Nanobody replacements against Solenopsis geminata venom allergen 4

The target is venom allergen 4 from Solenopsis geminata: VDIKELKIMNRILEKCIRTVPKGENDPINPLKNVNVLYCAFSKRGIFTPKGVNTKQYINYCEKTIINPADIKQCKKLISKCIKKVYDRPGPIIERSKNLLSCVLKKGVLELTVYGKKK

The starting nanobody, numbered sequentially along its chain: EVQLVESGGGVVQPGRSLRLSCAASGFHMTLYDMHWVRQAPGKGLEWIGYINLGGNTEYNPSLKSLVTISRDDSTNTLYLQMNSLRAEDTAIYYCAKGDVGVPPGYSIDHLDYWGKGTLVTVSS

Folding the sequences together gives this model.
Amino acid sequence: VDIKELKIMNRILEKCIRTVPKGENDPINPLKNVNVLYCAFSKRGIFTPKGVNTKQYINYCEKTIINPADIKQCKKLISKCIKKVYDRPGPIIERSKNLLSCVLKKGVLELTVYGKKK
Amino acid sequence: EVQLVESGGGVVQPGRSLRLSCAASGFHMTLYDMHWVRQAPGKGLEWIGYINLGGNTEYNPSLKSLVTISRDDSTNTLYLQMNSLRAEDTAIYYCAKGDVGVPPGYSIDHLDYWGKGTLVTVSS
Repeated sequence: VDIKELKIMNRILEKCIRTVPKGENDPINPLKNVNVLYCAFSKRGIFTPKGVNTKQYINYCEKTIINPADIKQCKKLISKCIKKVYDRPGPIIERSKNLLSCVLKKGVLELTVYGKKK
Repeated sequence: EVQLVESGGGVVQPGRSLRLSCAASGFHMTLYDMHWVRQAPGKGLEWIGYINLGGNTEYNPSLKSLVTISRDDSTNTLYLQMNSLRAEDTAIYYCAKGDVGVPPGYSIDHLDYWGKGTLVTVSS
């Protein structure tokens, strides 16, 4: 885990939570909201108008996860989602949001410091 | 704007248990370390413990067997469970928002946002 990166991302997440449009079907946990995550990773430069920097996104697992085995699992799950939904043809924004949705469905957030409870 | 509102205090008999709540607004609790601190009448501030953003807890060694801190991220609420209360546990109990990181030596110096506190009186 990288404490400096967590501080940066937390400020970005608070800003994104305030600024993304609110919908009736938004999840209670805003970190499960695809629009919030898209906003945050875009502000961090991992998601760009030219697409997702997939190597940087996969390696972001190291910034938010303490347990080395969970880092490996996170990278594996994101890589699977890239092949399954992101590498398909289509508009970049839709592909990026589908990638985030896949990653959330596979439980990646629960591997991170944001979702795990002991 | 950050707000922290403690509740659940009151008069309680010795030997009983009590659960305090801290409702947070203006920020998302899952992103920060959260602390409980108390102040007995005529005494200084005493750090009770924290729960970090990963859900791990640390406690003041003198209180460790008597207290449990938990957090409900879906309701943005922090809890303090206190057991086997004694007269010396009479105090104003505060919740406080930290930032990320492991505070060295259980310091309260970096806690910028505090609630107004809730009074717990342990009396027969």

Every effect on binding described here is a judgment computed from a predicted structure, and neither structures nor outcomes are measured.

Trial 1. What does F27H/L31S/Y32G/D99Q do to the starting binder?

Result: It ranks far worse, with no reliable placement on the target. Originally, binder L31 nestles among target N10, L13, E14, L31 and Y114, binder Y32 hydrogen-bonds to target E14, and binder D99 meets target K7. Losing a hydrophobic anchor, a hydrogen bond and a complementary charge together probably costs too much. The start remains the working design.

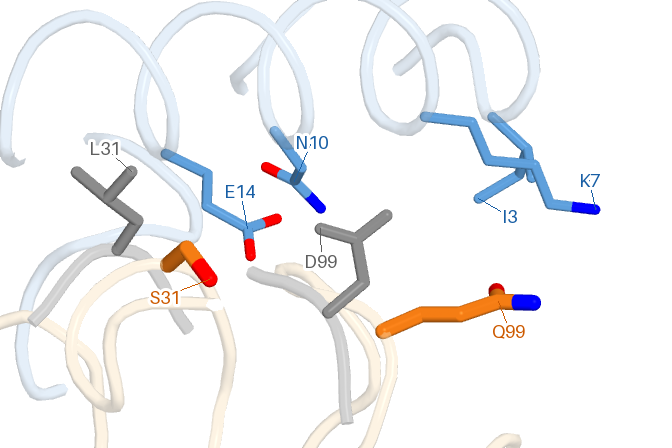
L31S/D99Q near target I3, K7, N10 and E14, the old binder overlaid on the new pose, with old side chains gray, new ones orange and target residues blue. In every panel, a dashed line is a polar contact in that particular model; the discussion ignores those that don't recur across predictions.

Trial 2. How does G55M/N56D/D99Y/V100E fare?

Result: This variant also ranks far worse, and its pose is uncertain. Binder D99 and V100 both lie against target K7 beforehand. A bulky ring and an acid may fit there poorly, though no single replacement can be blamed.

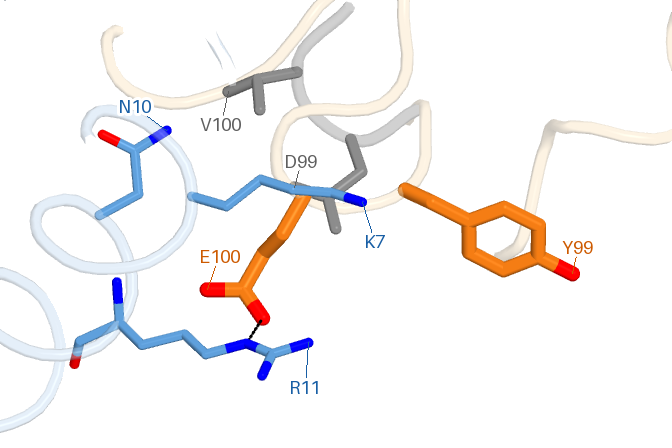
D99Y/V100E overlaid, with target K7, N10 and R11.

Trial 3. What follows from G54Y/N56Q?

Result: The design ranks worse and cannot be placed confidently. Binder G54 originally skims target V113, K116 and K117, so there may be too little room for tyrosine. Binder N56 has no consistent contact to lose.

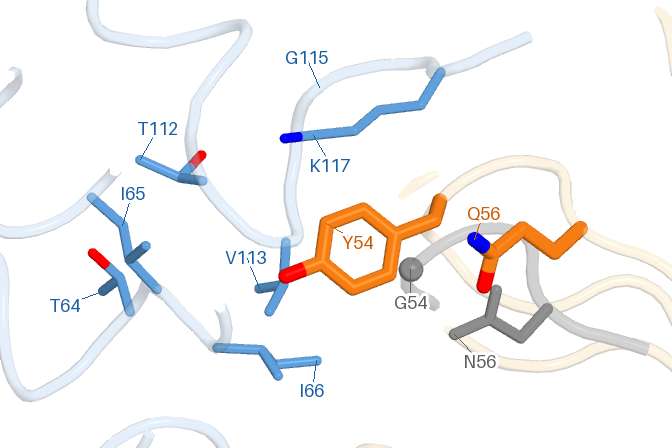
G54Y/N56Q with target I66, T112, V113, G115 and K117.

Trial 4. How does L53M/N56F compare?

Result: It ranks worse. Binder L53 rests against target V113 in the working design. Without a dependable new pose, the contacts cannot explain the decline.

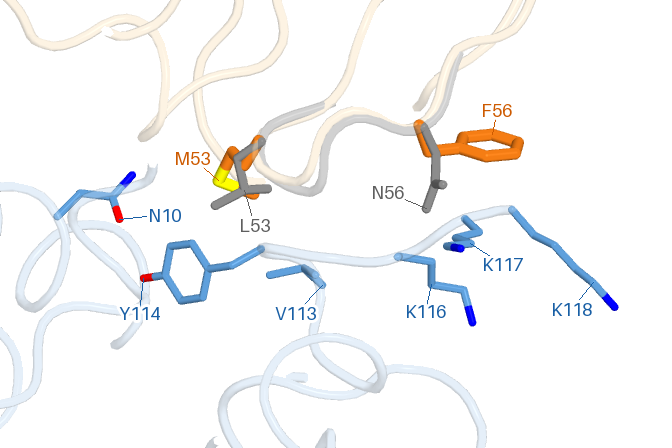
L53M/N56F overlaid, with target V113, Y114, K116 and K117.

Trial 5. What happens with L53A/H110Y?

Result: The pair ranks better and enters the working design. Binder A53 meets target Y114, where leucine met V113. Binder N56 now touches target K116 and hydrogen-bonds to the backbone of K117. Binder Y32 gains contact with target N10, while binder V100 leaves target K7. The smaller alanine may let CDR2 settle closer. Binder position 110 stays clear of the target, but its contribution is not isolated.

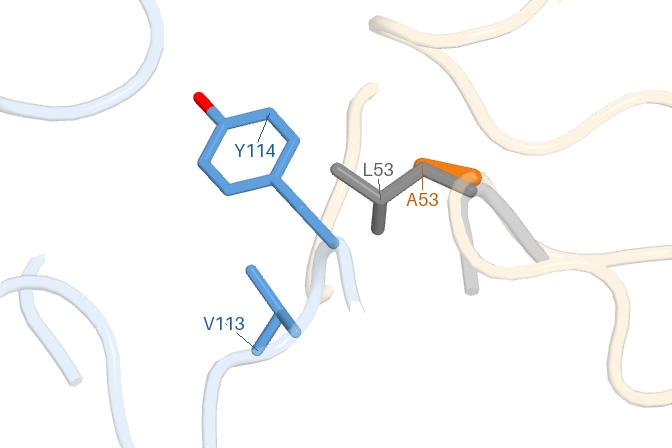
L53A overlaid, with target V113 and Y114.

Trial 6. Where does E58D/G98S leave the design?

Result: It ranks worse. Neither position contacts the target steadily, so the effect appears indirect. Binder Y32 and N56 lose their hydrogen bonds to target E14 and the K117 backbone, respectively. New contacts, including a salt bridge from binder D33 to target K117, apparently do not compensate.

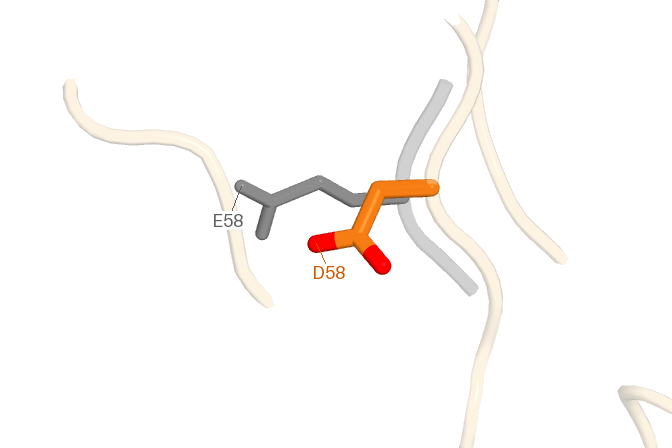
E58D, with no target residue near enough to draw.

Trial 7. What is the effect of G54S/N56E?

Result: The variant ranks far worse and lacks a trustworthy pose. In the working design, binder G54 shares a backbone hydrogen bond with target Y114, and binder N56 bonds to the backbone of target G115 and K117. Glutamate's side chain cannot donate hydrogen bonds as asparagine's does, and serine may crowd the loop.

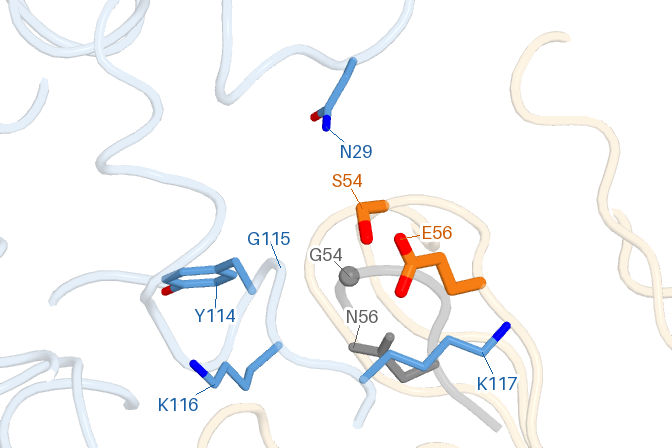
G54S/N56E with target N29, Y114, G115, K116 and K117.

Trial 8. How does the binder respond to M29I/G101S?

Result: It ranks far worse, its placement unresolved. Binder M29 has no steady contact beforehand, and G101 only grazes target I3 and V113. These contacts explain little, though CDR3 may need glycine's flexibility.

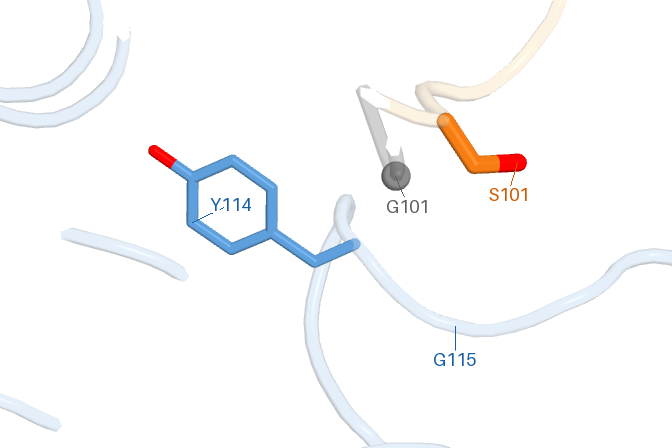
G101S overlaid, with target Y114 and G115.

Trial 9. What comes of T30V/G98S?

Result: This design ranks better and becomes the working design. Binder T30 only brushes the target, whereas V30 sits against target P30. Exchanging a hydroxyl for a methyl group plausibly suits proline's nonpolar ring. Binder S98 makes no steady contact, but an indirect contribution remains possible.

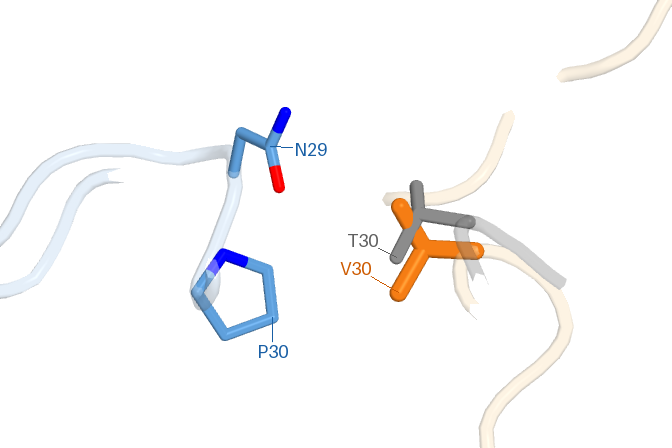
T30V with target N29 and P30.

Trial 10. How does V30I/G54K/N56E/V102Y perform?

Result: It ranks far worse. The pose shifts, and binder Y102 reaches target I3, L6, I66 and V113, while binder K54 bonds to the target backbone. However, binder position 30 trades target P30 for K116, binder A53 and V100 lose hydrophobic contacts, and binder R71 approaches the similarly charged target K116. The new contacts seem not to repay that disruption.

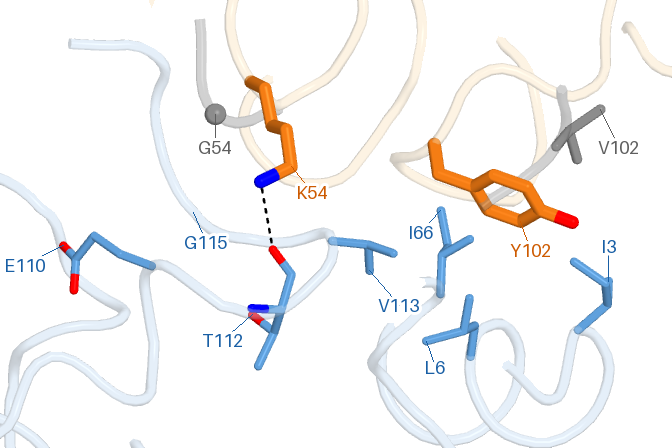
G54K/V102Y with target I3, L6, I66, T112, V113 and G115.

Trial 11. What about V30N/N56E?

Result: The pair ranks far worse. Binder N30 keeps contact with target P30 and adds a hydrogen bond to target N29. Binder E56 still lies along target K116 and K117 but loses the hydrogen bond to the K117 backbone. That bond, or a nonpolar residue at position 30, may matter more than putting an acid beside lysines.

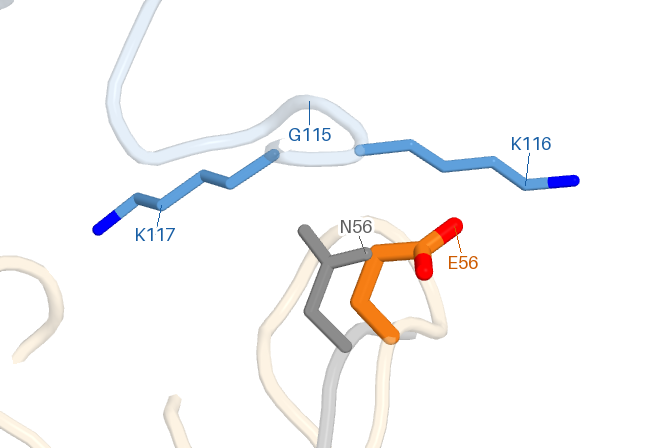
N56E with target G115, K116 and K117.

Trial 12. What does L31Q/Y32H/D99E/V100L bring?

Result: It ranks far worse, and no convincing pose emerges. Glutamine puts a polar group into binder L31's largely hydrophobic site, and histidine may not reach target E14 as tyrosine does. Beforehand, binder D99 forms a salt bridge with target K7, and binder V100 fits against target L6, V113 and Y114. Longer side chains could upset both.

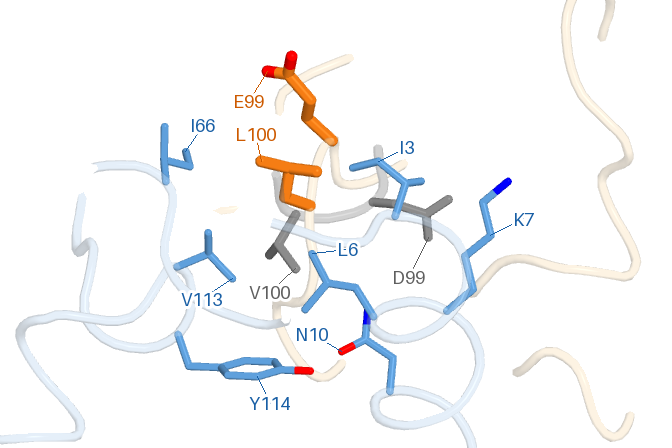
D99E/V100L with target L6, K7, N10, V113 and Y114.

Trial 13. How does L31F/N56Q turn out?

Result: The design ranks far worse, with no settled placement. Both replacements keep their chemical character but add size. Phenylalanine may overfill leucine's site beside target L13 and L31, and glutamine may misalign the bond to the target K117 backbone.

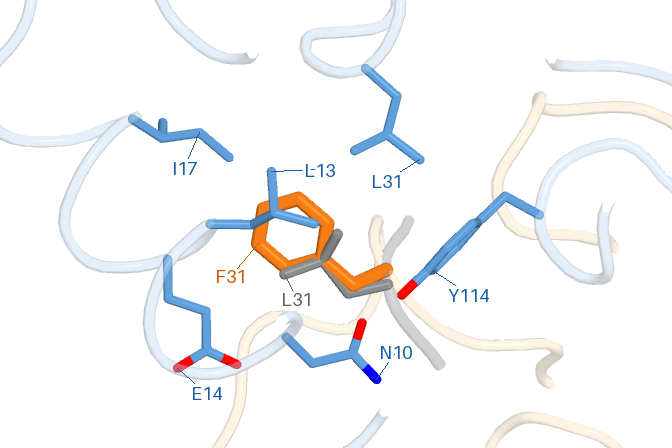
L31F with target N10, L13, E14, I17, L31 and Y114.

Trial 14. What happens with M29I/N52D/S107N/I108L?

Result: The variant ranks better, and all four replacements join the working design. None of these positions touches the target steadily, before or after, but binder L31 regains contact with target Y114. A subtle adjustment of the loops is one possible cause. The acceptance of M29I here casts suspicion on G101S in trial 8, although the backgrounds differ.

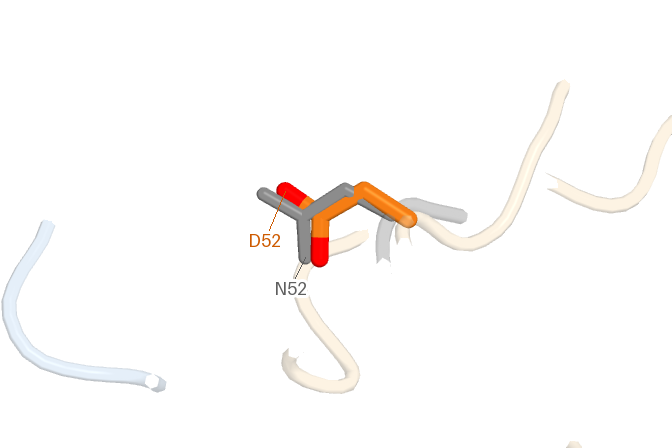
N52D, with no target residue within drawing range.

Trial 15. Where does L31N/G54L land?

Result: It ranks far worse, and its pose is unreliable. Asparagine probably cannot reproduce binder L31's hydrophobic contacts with target L13, L31 and Y114. Leucine may also crowd the spot where binder G54 skims target residues 113 to 116.

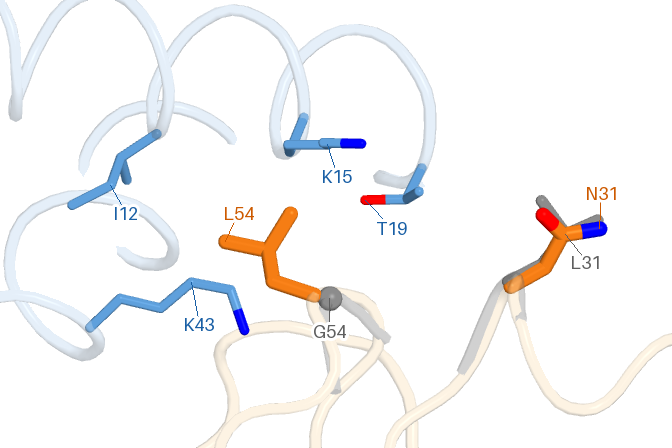
L31N/G54L overlaid, with target I12, K15, T19 and K43.

Trial 16. How does E58D/G105S compare?

Result: It ranks about the same and is not carried forward. Neither position has a steady target contact. Elsewhere, the binder G26 backbone bonds to target R18 and binder D52 forms a salt bridge with target K117, without evident benefit.

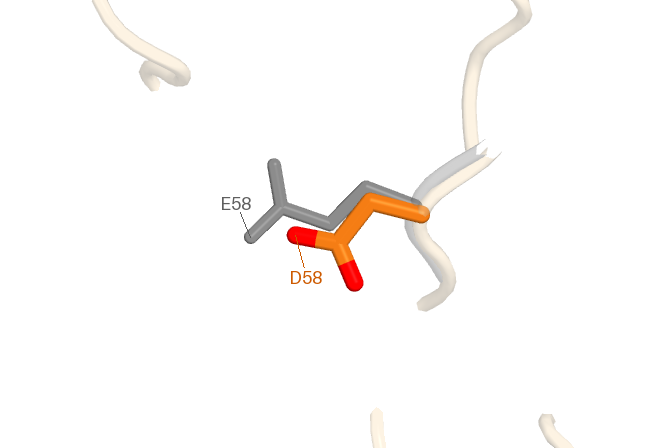
E58D, with no target residue close enough to show.

The best design overall comes from trial 14 and carries M29I/T30V/N52D/L53A/G98S/S107N/I108L/H110Y. It ranks far better than the start, and its interface is predicted with moderate confidence.

Its sequence is: EVQLVESGGGVVQPGRSLRLSCAASGFHIVLYDMHWVRQAPGKGLEWIGYIDAGGNTEYNPSLKSLVTISRDDSTNTLYLQMNSLRAEDTAIYYCAKSDVGVPPGYNLDYLDYWGKGTLVTVSS

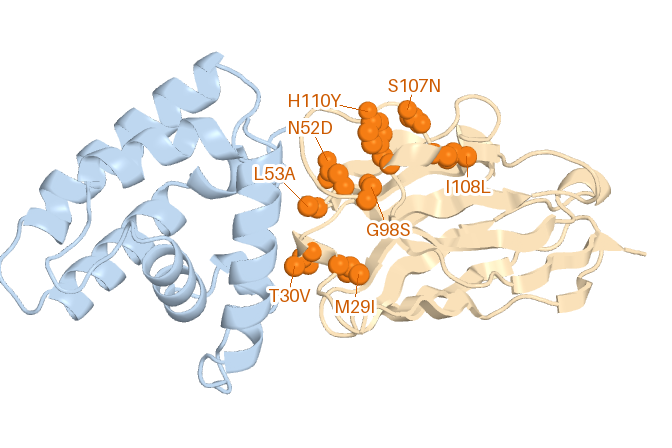
The whole final complex, with the target pale blue, the binder pale orange and side chains that differ from the start as orange spheres.

Against this target, the predictions favor compact hydrophobic contacts flanked by well-placed polar groups. In CDR1, that means binder L31 among target L13, L31 and Y114, binder V30 against target P30, and binder H28 and Y32 hydrogen-bonding to target E14. In CDR2, they favor small residues at 53 and 54 near target Y114, and asparagine at 56 to bond with the target backbone. In CDR3, they favor D99 paired with target K7 and V100 against target L6 and V113.

The predictions disfavor designs with polar or aromatic residues at binder position 31, larger residues in place of G54 or G101, or acids and longer side chains at 56. Because every trial combines replacements, these preferences are inferences, but together they suggest that preserving a close fit matters more than adding contacts.